A glutamate stood out on the helical face of the target, a bacterial DUF4214 domain-containing protein, offering a charged side chain amid a patch of methionine, leucine and isoleucine. The binder was a nanobody of 113 residues, numbered here sequentially along the chain. Nothing was measured experimentally: all structures and all outcomes were computational predictions.

Target sequence: MTKEQEIMDFLSQNVFEPILTSSTASESLKKGVRYTIMRLNNLDPEGMVSYYWSAIVGTEKSTEFARQMRTEGFTRFEEVIDDFRDRFNDRWLKP

Starting nanobody: DVQLVESGGGLVQPGGSLRLSCAASESIRSFTLVAWYRQGPGEQRELVAVILSSGSTMYADSVKGRFTISRDNAKNMVYLLMSNLRPEDTAVYYCNRLFGGPWGQGTQVTVSS

A model of the two together, with the target as the first chain:
Amino acid sequence: MTKEQEIMDFLSQNVFEPILTSSTASESLKKGVRYTIMRLNNLDPEGMVSYYWSAIVGTEKSTEFARQMRTEGFTRFEEVIDDFRDRFNDRWLKP
Amino acid sequence: DVQLVESGGGLVQPGGSLRLSCAASESIRSFTLVAWYRQGPGEQRELVAVILSSGSTMYADSVKGRFTISRDNAKNMVYLLMSNLRPEDTAVYYCNRLFGGPWGQGTQVTVSS
Repeated sequence: MTKEQEIMDFLSQNVFEPILTSSTASESLKKGVRYTIMRLNNLDPEGMVSYYWSAIVGTEKSTEFARQMRTEGFTRFEEVIDDFRDRFNDRWLKP
Repeated sequence: DVQLVESGGGLVQPGGSLRLSCAASESIRSFTLVAWYRQGPGEQRELVAVILSSGSTMYADSVKGRFTISRDNAKNMVYLLMSNLRPEDTAVYYCNRLFGGPWGQGTQVTVSS
């Protein structure tokens, strides 16, 4: 399994599918998830981690996404961020 | 690695329809994301449609409302139903897992009068 596949499987199970299958998540939030998936397709592992990190940590236009996730009931988000960082950011990224 | 083999392409007139098939060598029940891509002459391969294990779908803006991706886990098949085809849809179409293994040969779709 490639590194890109590992990252995408993690994100799908822990972020994308929970949101996309939610009966209470707004269409705005689901649209953001779909956009994120389409953007990740063309990135290498470092780029995927960086994009996910900026989208979740909220460094630019993605700040609203992280806030919206919490507002709409995805409250275990910090645990997912910590697990993602431990698994992919420090161990597989090159300086 | 799971092999995915594309079929169902052909020559079709503008406004026509085709259904592409993607056959997997193993069970696709555990595949998180399966996608159709296409590559037109002189272009880079672009993502066209994605289907998640849950059945959730998403599409590139250029095909939204005209193309439908679906999966049949029992048959290990993924499909792309293309309707209202346009000349700009002419391309070799590929299926793969997002960030999957090697690309197959693809299936040629030509939309021409």

In the starting complex, that glutamate, E17, accepted hydrogen bonds from S53 and S54 in the binder's CDR2. The binder's T32 and R97 engaged target D9, its framework Y37 hydrogen-bonded to target N41, and its F99 lay against target M8, M48 and their neighbours. A script chose the substitutions, and each candidate was built on and compared with the incumbent, the best design up to that point.

## Candidate 1

V to Y at position 50, together with L to E at position 98, ranked far lower, and the starting design remained the incumbent. V50 in CDR2 had only grazed target M38, while L98 in CDR3 had brushed target Q5, M8, I37 and N41. The candidate could not be placed on the target with confidence. A bulky ring or a charge near those nonpolar side chains might have been responsible, but their effects could not be separated.

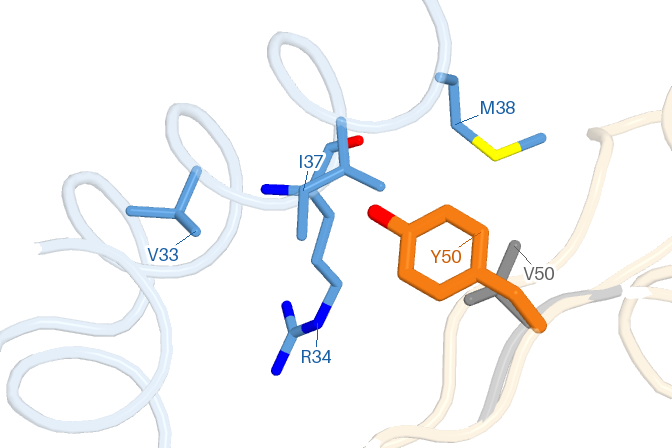
V to Y at position 50, overlaid on the incumbent's pose near target V33, R34, I37 and M38, with the old side chain gray, the new one orange and target residues blue. Here and below, any dashes link polar atoms that lie close in one sampled model; the text goes by what most predictions agree on, which may be fewer bonds.

## Candidate 2

L to F at position 33 left the ranking about level and was not kept. In CDR1, leucine had rested against target M8, and the larger ring also reached target S12 and I37. Meanwhile, binder S56 lost touch with target L20. There seemed to be room for an aromatic here, but no net reward for it.

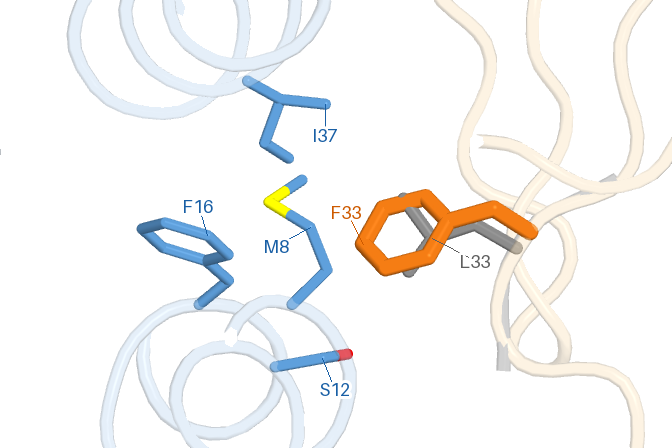
L to F at position 33, beside target M8, S12, F16 and I37.

## Candidate 3

T to Y at position 57 made no appreciable difference to predicted binding, so the incumbent stayed. Old and new side chains alike only skimmed target R34, suggesting that this CDR2 position contributed little to the interface.

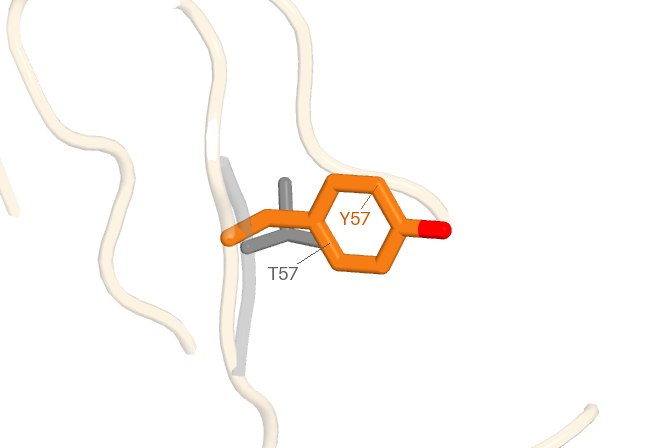
T to Y at position 57, with no target residue near enough to draw.

## Candidate 4

V to G at position 50 was predicted to weaken binding and was dropped. Valine's contact with target M38 had been marginal, yet without its side chain the complex had no reliable pose. The valine may have mattered more for supporting CDR2, whose shape a flexible glycine could loosen.

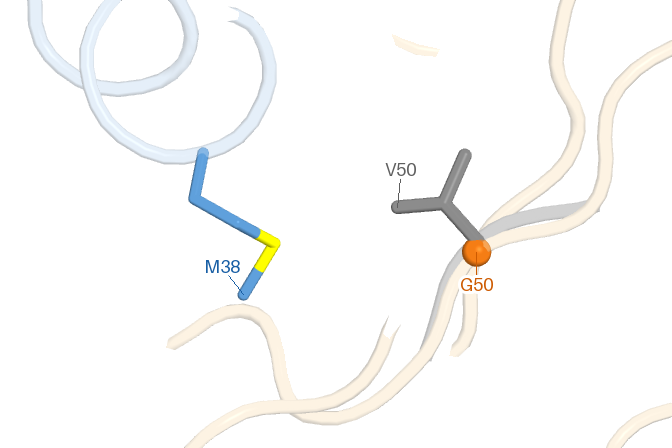
V to G at position 50, next to target M38.

## Candidate 5

With V to S at position 50, the design ranked far lower and was discarded. Again the model found no convincing arrangement of the complex. The light touch on target M38 did not explain such sensitivity, but the glycine, serine and tyrosine results were all consistent with a need for a compact, branched, nonpolar side chain.

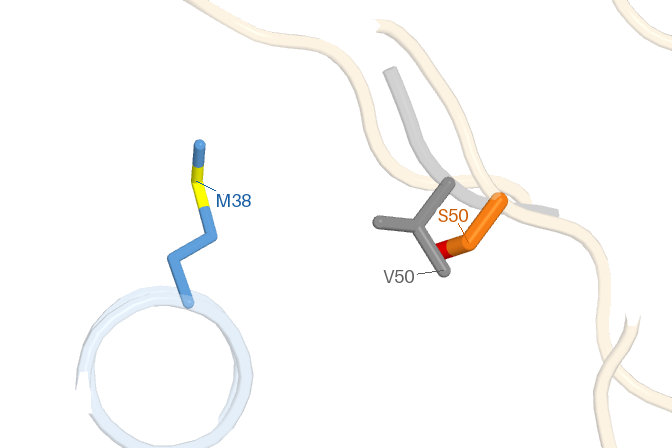
V to S at position 50, next to target M38.

## Candidate 6

S to K at position 53 was predicted to improve binding, and this candidate became the incumbent. Serine had bonded to target E17 through both backbone and side chain, whereas lysine kept only the backbone bond. The salt bridge from binder R97 to target D9 also disappeared. These losses did not account for the gain. A positive charge near E17 might have helped at a distance, although no salt bridge formed there.

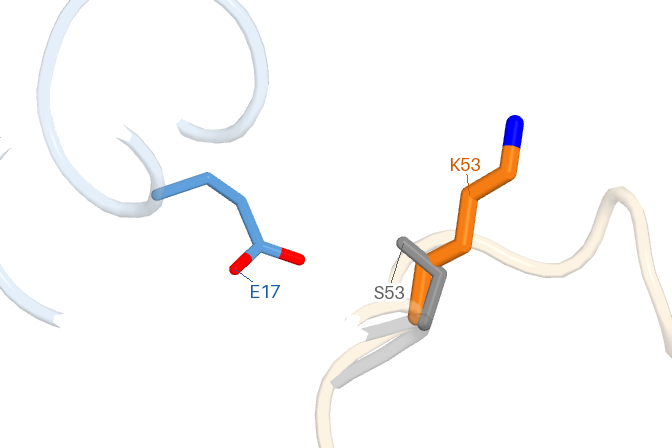
S to K at position 53, beside target E17.

## Candidate 7

The design with S to Y at position 54 was predicted to bind worse and was set aside. Tyrosine lay against target Q13 and E17 and kept the backbone bond to E17, but serine's side-chain bond was gone. Binder S56 picked up a bond to E17 and binder M58 reached target L20, while K53 lost its backbone bond and L47 and L52 each lost a contact. The ring probably disturbed a loop in which a small hydroxyl had suited the carboxylate.

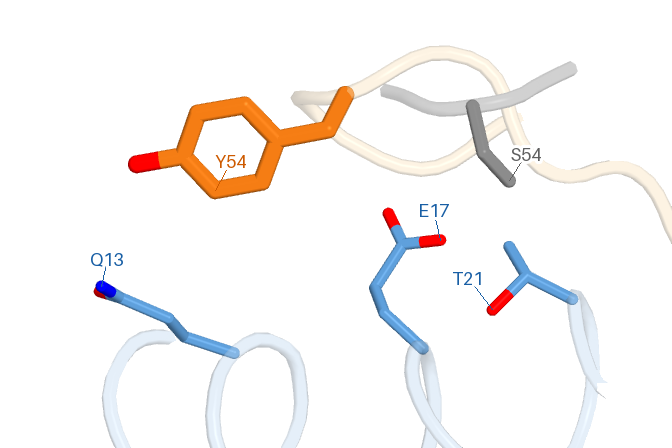
S to Y at position 54, among target Q13, E17 and T21.

## Candidate 8

T to N at position 32, combined with F to K at position 99, ranked higher and took over as the incumbent. N32 preserved the hydrogen bond to target D9 and added contact with target S12. K99 covered the same target residues as phenylalanine had (E4, Q5, M8, N41 and M48) and also bonded to the backbone of target N41 and L43. Lysine plausibly suited this spot because its hydrocarbon stem could pack while its amine reached carbonyl oxygens. Binder L33, L52 and L98 gained nonpolar contacts too. Neither substitution was tried alone, so the credit belonged to the pair.

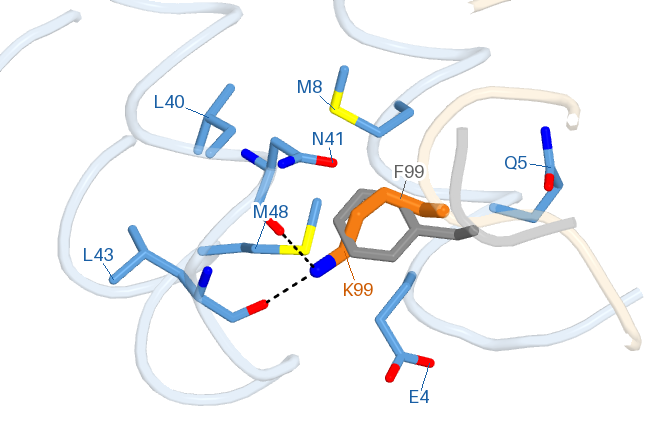
F to K at position 99, surrounded by target E4, Q5, M8, L40, N41, L43 and M48.

## Candidate 9

L to F at position 52 was predicted to impair binding and was not carried forward. Phenylalanine retained leucine's contacts with target E17, L20 and I37 and added S12. Binder Y59 and D61 formed new polar links to target R34, but binder N32, L33 and L47 lost their respective contacts with target S12, I37 and M38. The larger ring may have shifted the nanobody into a poorer overall fit despite the new bonds.

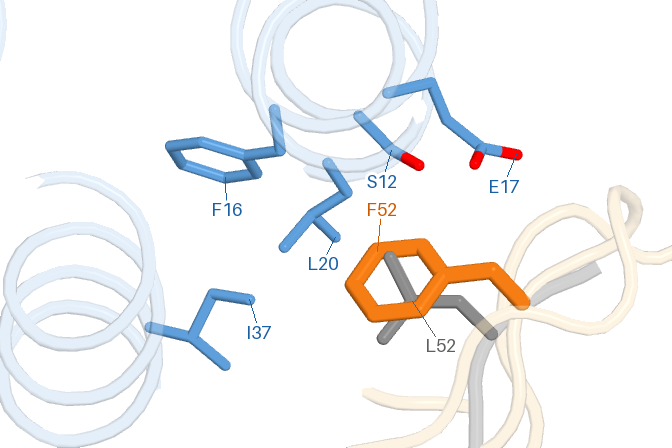
L to F at position 52, near target S12, F16, E17, L20 and I37.

## Candidate 10

L to T at position 33 ranked about the same, leaving the incumbent in place. Leucine had leaned on target M8 and I37, whereas threonine scarcely reached M8 and S12, and binder L52 slipped away from target L20. Since both a larger and a smaller residue had been neutral, close packing at position 33 appeared dispensable.

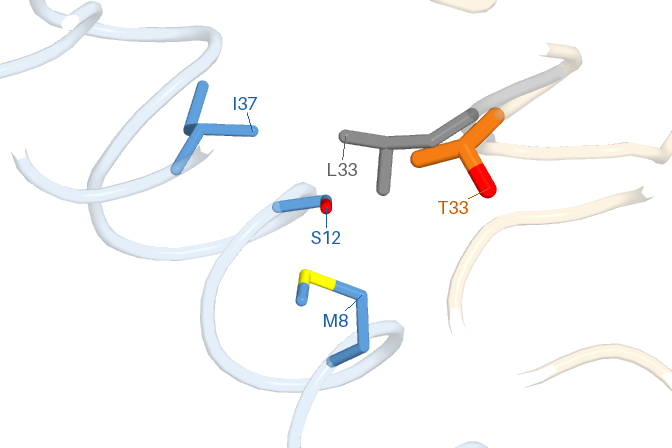
L to T at position 33, facing target M8, S12 and I37.

## Candidate 11

V to L at position 34 was predicted to strengthen binding and gave the new incumbent. Neither residue at this CDR1 position made lasting contact with the target, so the interface offered no direct explanation. The longer side chain might have filled the nanobody's interior better and steadied the loop.

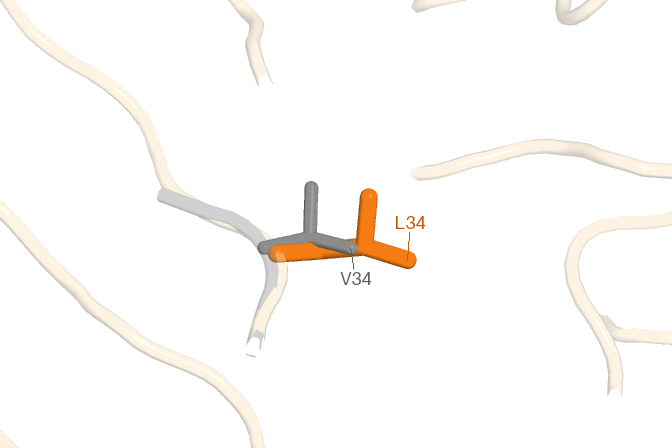
V to L at binder position 34, with no target residue within drawing range.

## Candidate 12

After M to Q at position 58, the design ranked far lower and was rejected. Methionine in CDR2 had lain across target R34 and I37, but glutamine held only R34. An added contact between binder N32 and target D9 did not compensate. The two side chains are similar in length, so the likely cost was placing a polar amide against a largely nonpolar surface.

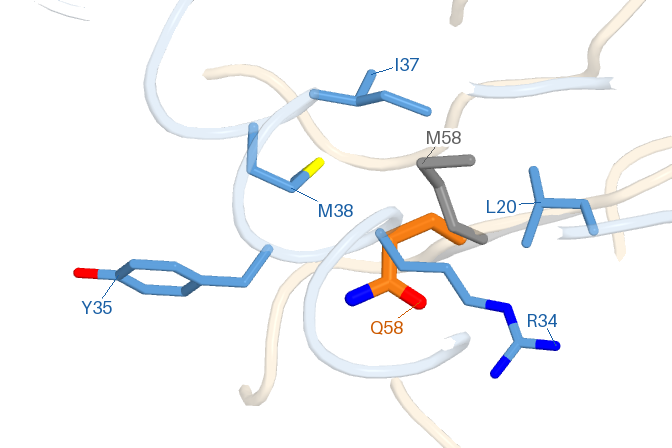
M to Q at position 58, near target L20, R34, Y35, I37 and M38.

## Candidate 13

L to A at position 98 was predicted to bind worse, and the incumbent was retained. Leucine had spanned target M8 and N41, while alanine touched Q5 and M8. Binder N96 and R97 found new contacts toward the target's N terminus, but binder L33 lost target M8 and binder S56 lost target L20. Leucine's bulk may have helped seat the whole interface.

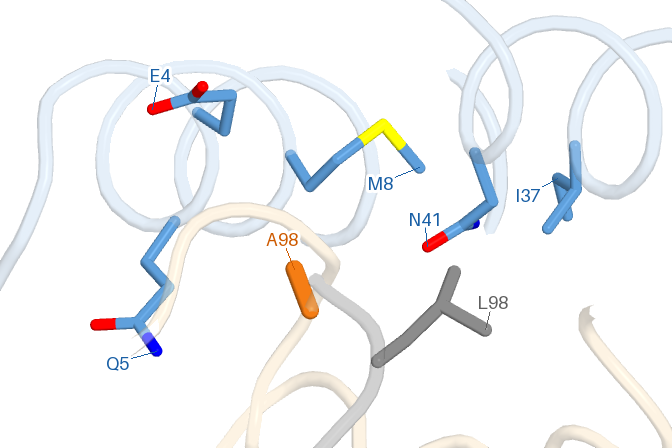
L to A at position 98, among target E4, Q5, M8, I37 and N41.

## Candidate 14

S to T at position 54, paired with S to L at position 56, ranked far lower and went no further. T54 still hydrogen-bonded to target E17 and now touched T21, but the backbone bond to E17 was lost. L56 met target L20, as serine had. Crowding of the CDR2 turn was a plausible cause, though either substitution could have produced it.

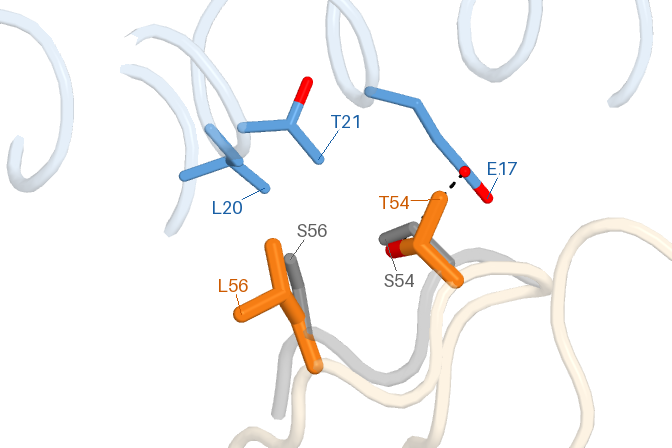
S to T at position 54 and S to L at position 56, beside target E17, L20 and T21.

## Candidate 15

L to N at position 33, L to R at position 52 and G to N at position 101 were together predicted to impair binding severely, and none was kept. The leucines had covered target M8, S12, E17, L20 and I37 between them, while G101 had hardly met target Q5. No dependable pose emerged for the candidate. Putting polar groups over so much nonpolar surface probably hurt, but no single substitution could be blamed.

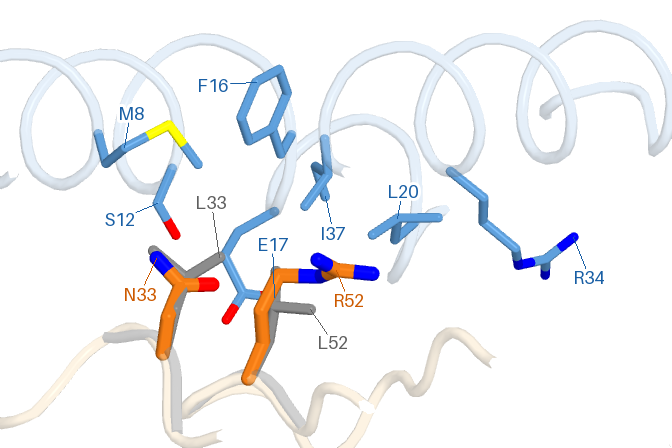
L to R at position 52 and L to N at position 33, overlaid on the incumbent's pose near target M8, S12, F16, E17, L20, R34 and I37.

## Candidate 16

The combination of N to F at position 32, Y to F at position 59 and L to N at position 98 ranked far lower and was abandoned. F32 touched target S12 and Q13 but could not hydrogen-bond to D9. Position 59 stayed at the fringe of target M38. N98 bonded to the backbone of target E4 and touched Q5 and M8, but gave up N41. Losing the D9 bond, the leucine's packing or both may have outweighed the new polar contacts.

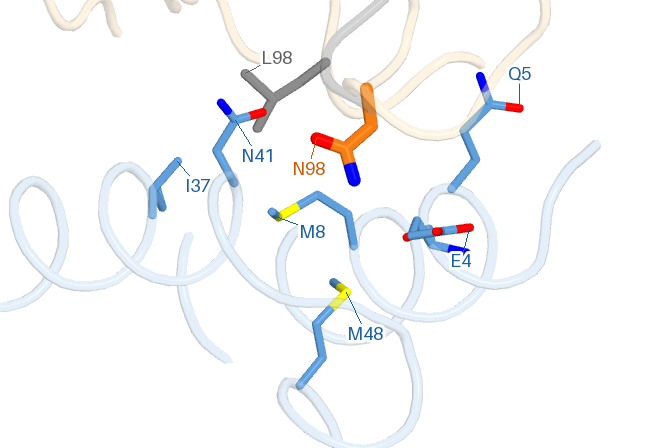
L to N at position 98, near target E4, Q5, M8, I37, N41 and M48.

## Candidate 17

S to G at position 30, K to L at position 53 and M to V at position 58 were jointly predicted to improve binding, making this the incumbent. Position 30 had no stable target contact in either form. L53 maintained the backbone bond to target E17, suggesting that lysine's charge was not essential. V58 kept target R34 and exchanged I37 for M38, while binder V50 took up the contact with I37 and binder N32 lost target S12. Unlike glutamine, valine kept position 58 nonpolar, although its own share of the gain was unknown.

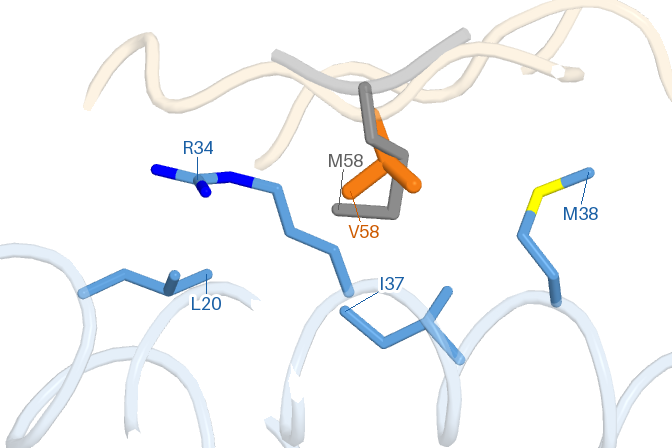
M to V at position 58, beside target L20, R34, I37 and M38.

## Candidate 18

L to A at position 33, S to F at position 54 and V to R at position 58 were predicted to weaken binding greatly as a set, so the incumbent stood. The original residues had supplied packing with target M8 and S12, hydrogen bonds to E17, and packing with R34 and M38, respectively. The new complex could not be modelled confidently. Phenylalanine lacked a hydroxyl for E17, and arginine brought a like charge toward target R34, but these remained unseparated possibilities.

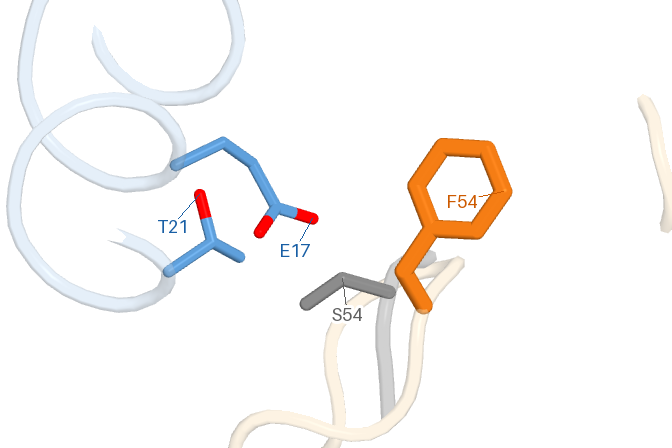
S to F at position 54, overlaid on the incumbent's pose near target E17 and T21.

## The final design

Candidate 17 was the best overall, ranking far higher than the start with a confidently predicted interface. Its changed residues were G30, N32, L34, L53, V58 and K99.

Final nanobody: DVQLVESGGGLVQPGGSLRLSCAASESIRGFNLLAWYRQGPGEQRELVAVILLSGSTVYADSVKGRFTISRDNAKNMVYLLMSNLRPEDTAVYYCNRLKGGPWGQGTQVTVSS

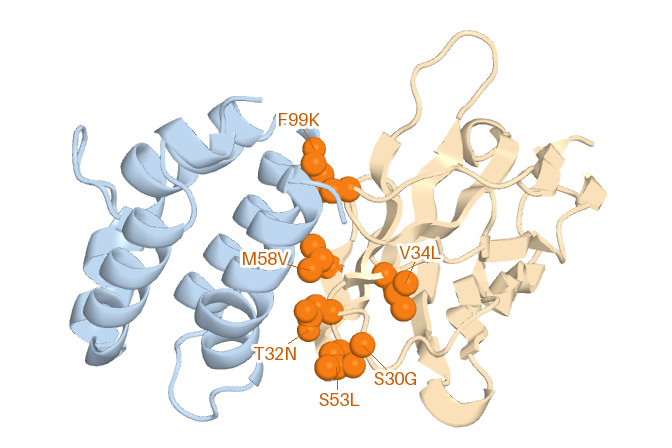
The whole final complex, with the target pale blue, the binder pale orange and side chains that differ from the start as orange spheres.

## What the target wanted

The predictions favored polar anchors around a nonpolar centre. Target E17 was held by the backbone of binder positions 53 and 54 and by the small hydroxyl side chain of S54, while the side chain at 53 could vary. Target D9 took a hydrogen bond from binder N32 and, in the final model, a salt bridge from R97. Target N41 bonded to binder Y37, and binder K99 reached the backbone of target N41 and L43, though lysine was only ever introduced there together with N32.

Between these anchors, target M8, L20, I37 and M38 were best served by aliphatic binder residues: valine at 50, leucine at 52 and 98, and valine or methionine at 58, with framework L47 alongside. Leucine was also favored at binder position 34, away from the interface, while positions 33 and 57 tolerated the single substitutions tried.

The predictions argued against glycine or serine at binder position 50, an aromatic ring at 52 or 54, a polar side chain at 58, and trimming 98 to alanine. Added contacts alone were a poor guide, since several candidates gained hydrogen bonds and still ranked lower.